Biochemist: The target is a DUF2642 domain-containing protein from Priestia.

Target sequence: MALIYGNSGNSANSNVIPGNSNSPITGENPCSCTTSDDFRNYLLTLQSQRVRITTSSEEFSGILLAIKSDYIVLAENQGSLVLIPISKIRTVAEI

Starting minibinder: PPPGESLASLTRRLLNIADRELRKRGISPDEYDFYVRIHTPRARRLMRRVQRVAAARRAAANN

Backbone model:
């Protein structure tokens, strides 16, 4: 059973519009990306690795299975499959 | 067969399960700002395989 927690002020974030150019930096590997694309590219380098992910309310650890446009999919250590919106991720670290 | 169930293959199967579960519950990922946890028995079996494959790859990479 999926755990659904109520809304928490997920206002429109800048990475909600992938169809539009995400920023003036349209390059794929700009030298100083600080946008959501930069963070997403970092997540892609961690695919299949064991990671620790924090949000404002919770900490997750497990295998980073997939990175989608709006969320990641984590194989949590306790054996749960967790979908975490990228806009809610505060930190990611390889462990 | 070596089953060769790669992480990519297992991931695809798990993503299909996740999509089905989200649809059953009427959850759209782009409408929610919170996480969703999935505990179906099928997902748990696949998750065990994921953990085994990932551990083997990690051990090989570290050696």
């Amino acid at each position: 059973m999926a755990l659904i927690y109520g809304n928490s002020g997920n206002s429109a974030n800048s990475n909600v519009i992938p169809g539009n150019s995400n920023s003036p930096i349209t390059g794929e590997n700009p030298c100083s990306c600080t946008t959501s694309d930069d963070f997403r590219n970092y997540l892609l380098t961690l695919q299949s690795q064991r990671v620790r992910i924090t949000t404002s309310s919770e900490e997750f650890s497990g295998i980073l299975l997939a990175i989608k446009s709006d969320y990641i999919v984590l194989a949590e250590n306790q054996g749960s499959l967790v979908l975490i919106p990228i806009s809610k991720i505060r930190t990611v670290a390889e462990i | 067969p070596p089953p060769g169930e790669s992480l990519a293959s297992l991931t695809r199967r798990l993503l299909n399960i996740a999509d089905r579960e989200l649809r059953k519950r009427g959850i759209s990922p782009d409408e929610y700002d919170f996480y969703v946890r999935i505990h179906t028995p099928r997902a748990r079996r696949l998750m065990r395989r994921v953990q085994r494959v990932a551990a083997a790859r990690r051990a090989a990479a570290n050696n």

Structural biologist: Every structure and binding outcome we discuss is a computational prediction, not a measurement.

Biochemist: What does M47W/R58M do to the starting design, our initial reference?

Structural biologist: The modelled interaction gets far weaker. Binder Met47 lies against target Ala75 and Gly79 through Leu81, and binder Arg58 hydrogen-bonds to target Ile95's backbone. The mutant cannot be placed reliably. Tryptophan may be too bulky, but either edit could be responsible.

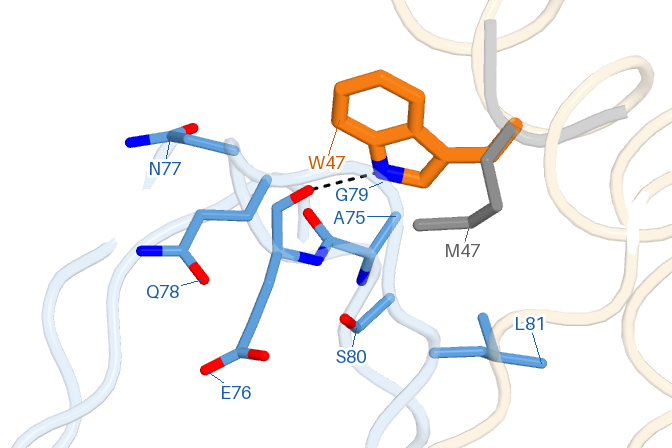
M47W beside target Ala75 and Leu81, with the old side chain gray, the new one orange and target residues blue. These views use one predicted model apiece and draw its polar contacts as dashes; only those that persist from model to model count as bonds in the text.

Biochemist: And L22A/R25G/E31K?

Structural biologist: It is less likely to bind, by the model, and its placement is uncertain. Of the original residues, only Leu22 steadily contacts the target, at Leu83. Alanine may shrink that contact, while glycine may loosen the binder's first helix.

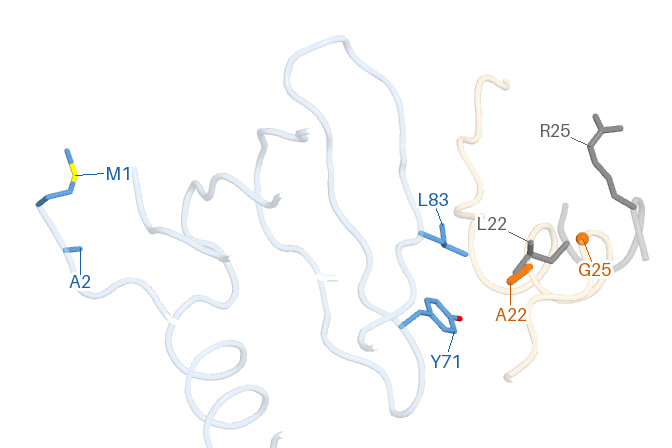
L22A and R25G, with target Tyr71 and Leu83.

Biochemist: What about D33N/A54S?

Structural biologist: The prediction hardly changes. Binder residue 33 gives up its salt bridge to target Lys88, which therefore seems dispensable, and serine keeps alanine's contact with target Ile63.

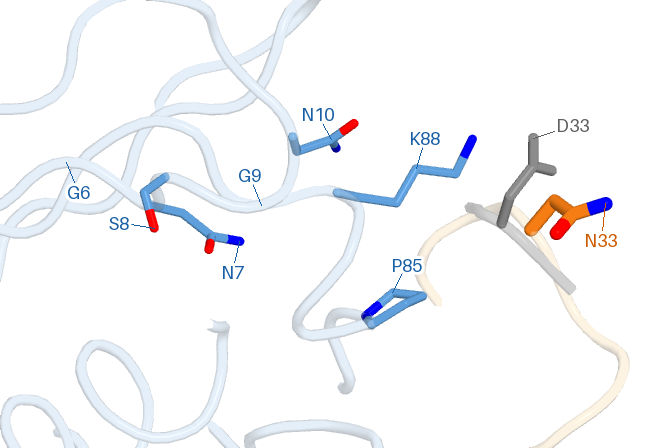
D33N near target Pro85 and Lys88.

Biochemist: How does L14V/I38V/V50L fare?

Structural biologist: The modelled interaction weakens. In the reference, binder Leu14 and Ile38 rest on target Leu81, and binder Val50 on target Leu65. Resizing them may spoil the fit, but the mutant has no dependable arrangement to inspect.

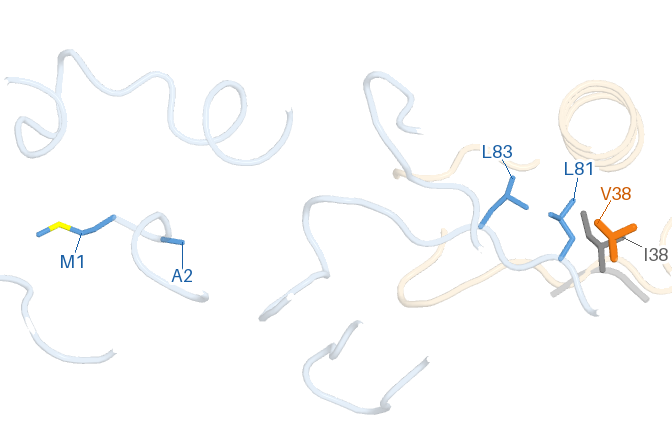
I38V with target Leu81 and Leu83.

Biochemist: And E31H/Y35I?

Structural biologist: The modelled interaction gets stronger, making this the reference. Binder Ile35 keeps tyrosine's contacts with target Phe60 and Ile84 but drops those with Glu58 and Val82. Binder Leu14 also gains target Leu65, while residue 31 has no steady partner before or after. A compact hydrocarbon may suit the nonpolar patch, though the edits aren't tested separately.

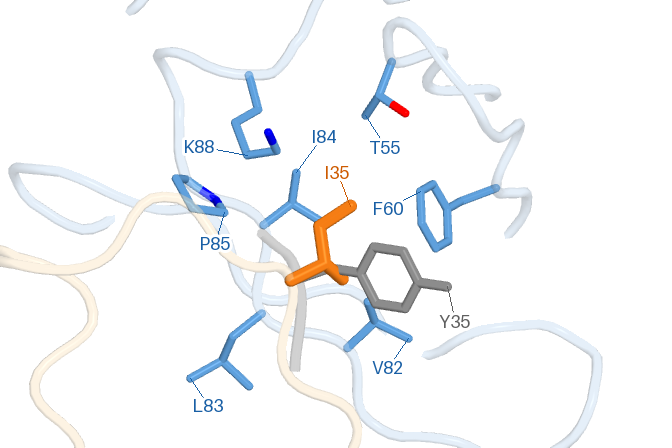
Y35I beside target Phe60, Val82 and Ile84.

Biochemist: What does R44N do?

Structural biologist: Predicted binding stays about level. Both side chains only graze target Gly79, and binder Val50 loses contact with target Ile63 at no evident cost.

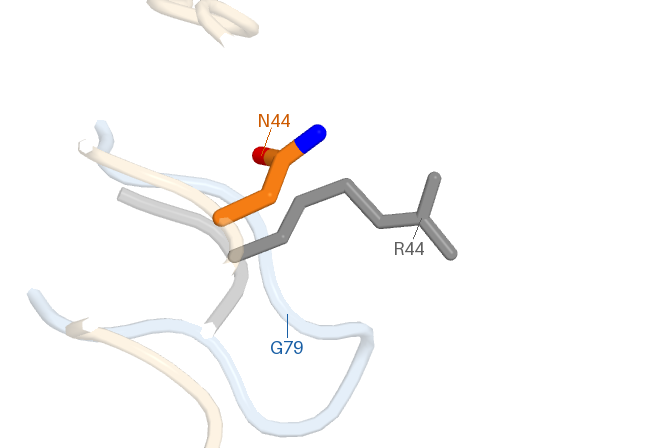
R44N near target Gly79.

Biochemist: And R44E, reversing the charge?

Structural biologist: It is about as likely to bind as the reference, by the model. Glutamate also just brushes target Gly79, suggesting charge matters little here.

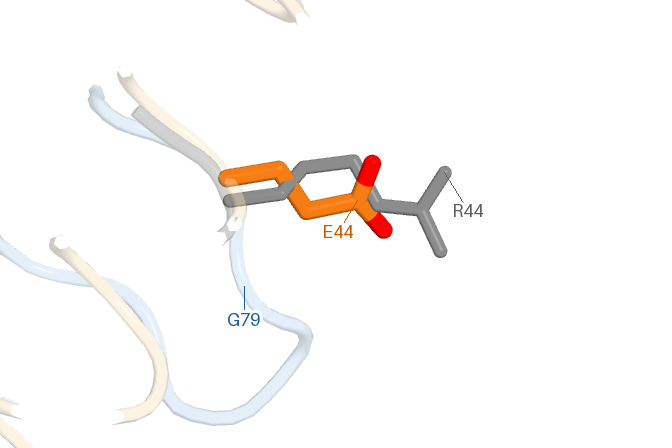
R44E near target Gly79.

Biochemist: What about M47I?

Structural biologist: This mutant is more likely to bind, by the model, and becomes the reference. Isoleucine meets the same target residues as methionine: Ala75, Gly79, Ser80 and Leu81. Contacts alone don't explain the gain; perhaps a branched, less flexible side chain loses less freedom on settling there.

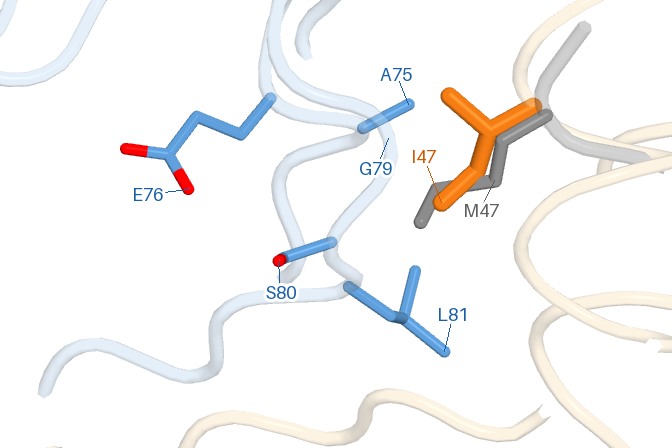
M47I against target Ala75, Gly79, Ser80 and Leu81.

Biochemist: How about L15W?

Structural biologist: The modelled interaction gets weaker. Leucine touches target Ala66, Lys68 and Val73, whereas tryptophan retains only Lys68, and binder Ile38 stops packing against target Leu81. The ring is probably too large for leucine's place.

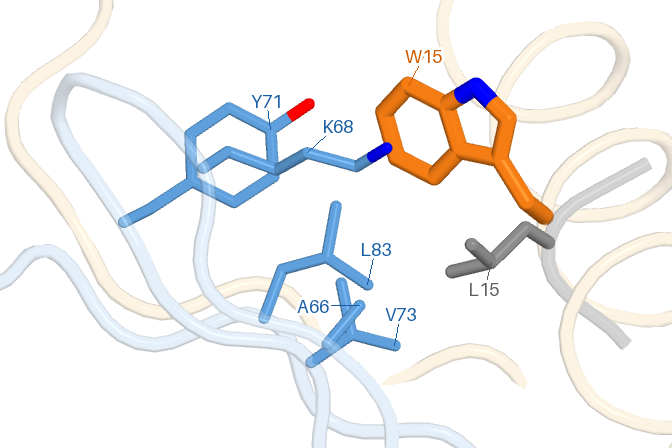
L15W with target Ala66, Lys68 and Val73.

Biochemist: And D19A/R44H?

Structural biologist: The predicted interaction is much the same. Binder residue 19 loses a glancing contact with target Tyr71, and histidine merely skims target Gln78 and Gly79. Both positions look peripheral.

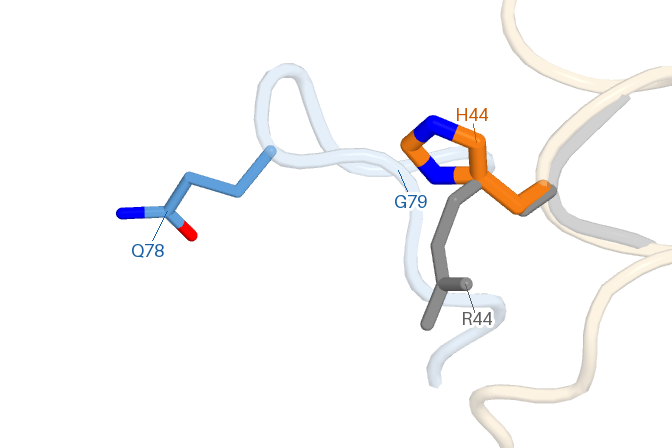
R44H near target Gln78 and Gly79.

Biochemist: What happens with L7I?

Structural biologist: The model sees little difference. Either isomer sits against target Ser48, and a new hydrogen bond from binder Gln51 to target Arg50 brings no clear benefit.

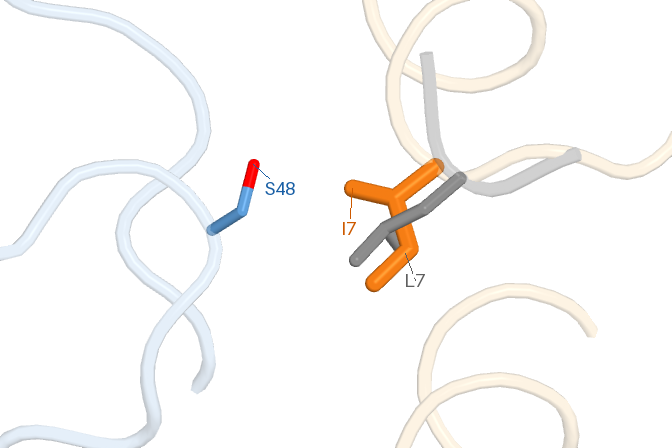
L7I beside target Ser48.

Biochemist: And L14N/D33R/I35N?

Structural biologist: Binding becomes far less likely, by the model. Binder Asn35 hydrogen-bonds to target Glu58 but loses Ile84, and binder Arg33 lacks the reference's backbone hydrogen bond to target Lys88. Binder Asn14 still meets target Leu65 and Leu81. Polar amides plausibly pay for shedding water against these nonpolar surfaces, though no edit is isolated.

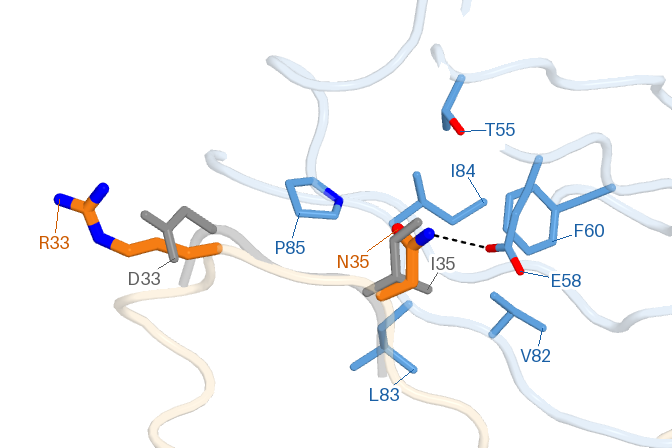
I35N and D33R, with target Glu58, Phe60, Ile84 and Pro85.

Biochemist: What about Y32V/V36I/A54V?

Structural biologist: The modelled interaction gets far stronger, and this is now the reference. Binder Val32 stays on target Tyr71, leaves Leu83 and adds a backbone hydrogen bond to Asp70. Binder Pro29, Asp30 and His31 gain hydrogen bonds to target Tyr71, Ser69 and Asp70, respectively, so the smaller residue may let the loop approach. Binder Ile36 keeps the backbone pairing with target Leu83, and binder Val54 reaches target Arg50 as well as Ile63. The credit belongs to the combination.

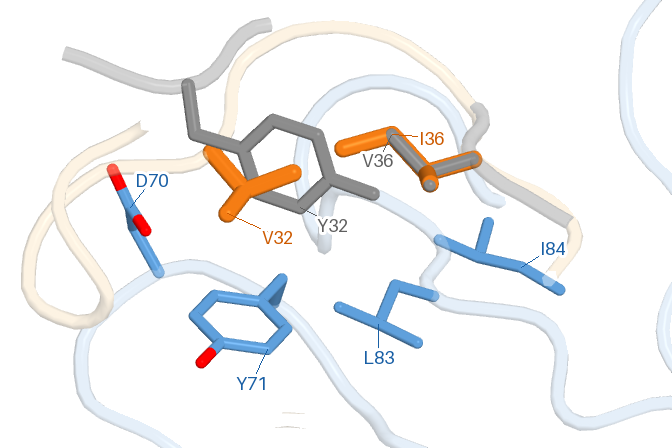
Y32V and V36I, with target Asp70, Tyr71 and Leu83.

Biochemist: How does D33L/F34M/I47K compare?

Structural biologist: It is less likely to bind, by the model. Binder residues 33 and 34 remain marginal. Lysine hydrogen-bonds to the target backbone at Glu76, Asn77 and Gly79 but loses Leu81, and binder Asp30, Val32 and His39 lose hydrogen bonds. The new polar contacts apparently don't compensate.

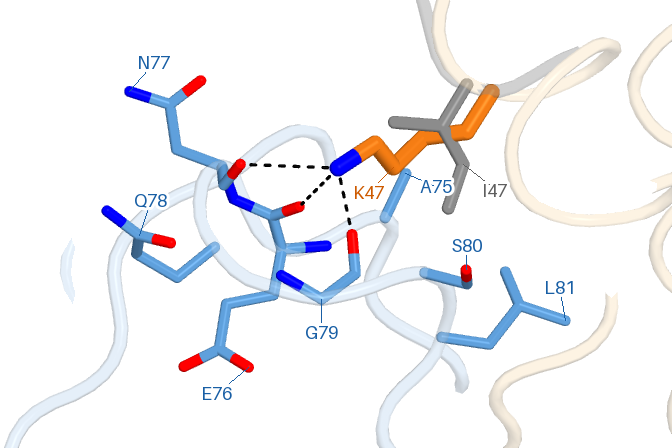
I47K beside target Glu76, Asn77, Gly79 and Leu81.

Biochemist: And T11Y/V32L?

Structural biologist: That weakens the modelled interaction. Tyrosine adds a hydrogen bond to target Ser48, and leucine adds contacts with target Leu83 and Pro85. However, binder Arg37 leaves target Val82, and binder Val54 leaves target Arg50. Extra bulk may shift the fit elsewhere.

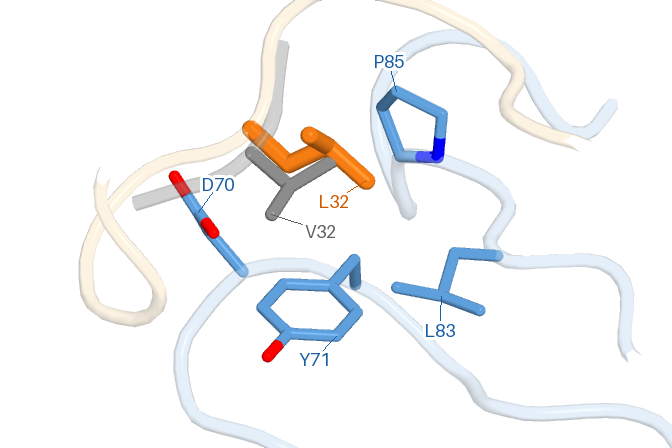
V32L with target Asp70, Tyr71, Leu83 and Pro85.

Biochemist: What does V32Y/D33L/I38Q do?

Structural biologist: The interaction is far weaker in the model. Tyrosine reaches target Leu83 through Pro85, but the binder loop's hydrogen bonds to target Ser69 through Tyr71 disappear. That fits a preference for a small residue 32. Binder Gln38 keeps its backbone pairing with target Leu81, though its polarity may also cost something.

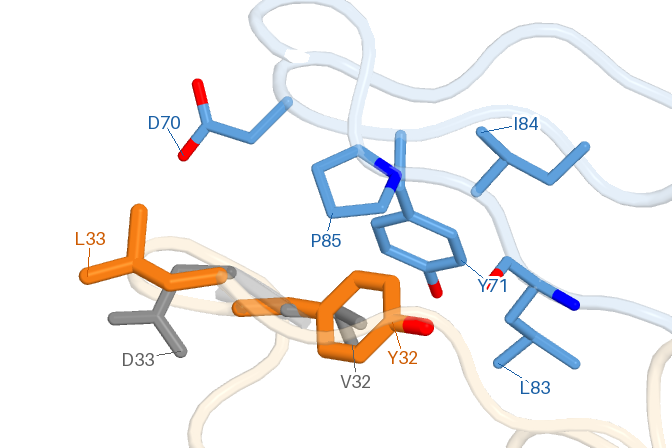
V32Y and D33L, with target Asp70, Tyr71, Leu83 and Pro85.

Biochemist: How about I17F/H39T?

Structural biologist: Predicted binding holds roughly steady. Phenylalanine takes over isoleucine's contact with target Leu81. Threonine preserves histidine's hydrogen bond to target Ser80, though not the one to Gly79.

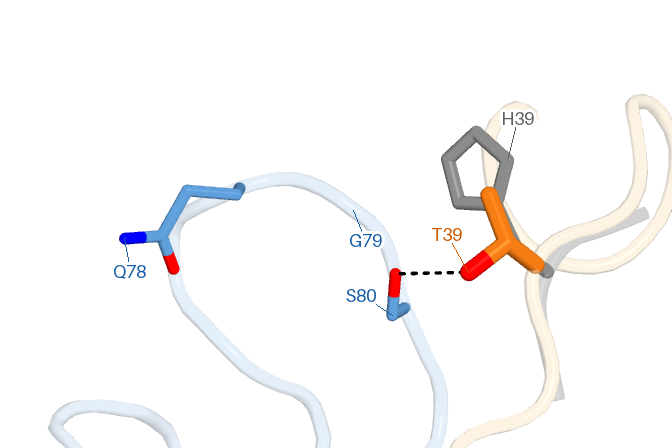
H39T near target Gly79 and Ser80.

Biochemist: And A18V?

Structural biologist: The modelled interaction is essentially unchanged. Valine and binder Ile36 now nestle against target Leu83, and binder Ile38 against target Leu81. The contacts don't reveal why this brings no gain.

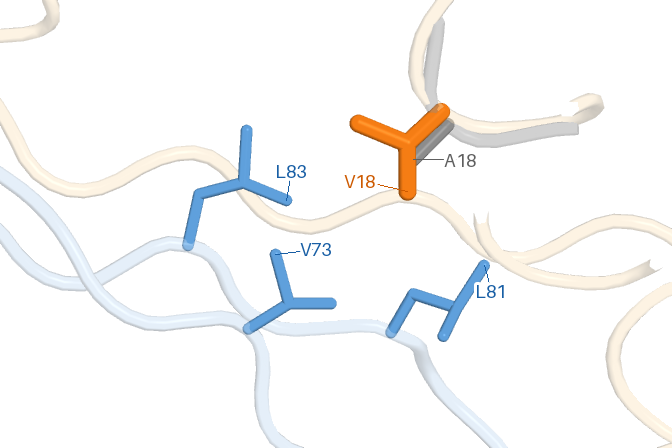
A18V with target Val73, Leu81 and Leu83.

Biochemist: Which design comes out best overall?

Structural biologist: The one carrying E31H/Y35I, M47I and Y32V/V36I/A54V. By the model, it is far more likely to bind than the start, and its interface is predicted with confidence.

Final sequence: PPPGESLASLTRRLLNIADRELRKRGISPDHVDFIIRIHTPRARRLIRRVQRVVAARRAAANN

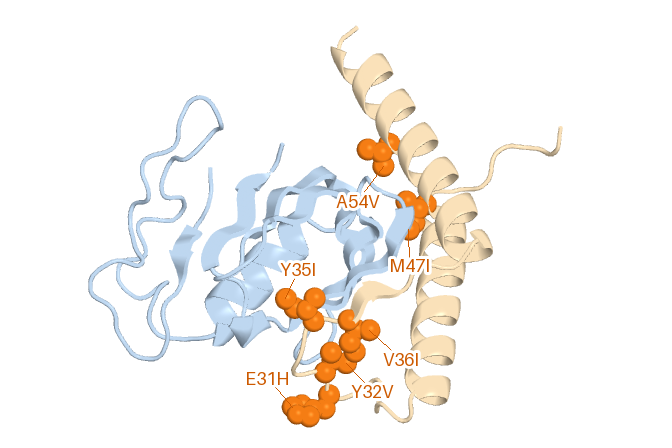
The whole final complex, with the target pale blue, the binder pale orange and side chains that differ from the start as orange spheres.

Biochemist: So what does this target want from a binder?

Structural biologist: The predictions favor a short paired strand surrounded by moderately sized nonpolar side chains. Binder Ile36 and Ile38 pair their backbones with target Leu83 and Leu81. Alongside, binder Ile35 covers target Phe60 and Ile84, binder Arg37 forms salt bridges with target Glu58 and Glu76, and histidine or threonine at binder position 39 hydrogen-bonds to target Ser80.

From the helices, they favor aliphatic residues: binder Leu14 on target Leu65 and Leu81, binder Leu15 on target Ala66 and Val73, and binder Val54 on target Arg50 and Ile63. Isoleucine at binder position 47, against target Ala75 and Leu81, has the support of a single edit. In the binder's loop, a small residue such as Val32 goes with hydrogen bonding to target Ser69 through Tyr71, while binder position 44 tolerates varied polar residues.

The predictions disfavor tryptophan at binder position 15. Less certainly, because those edits come in combinations, they also disfavor tryptophan or lysine at 47, larger residues at 32, and polar amides at 14, 35 and 38.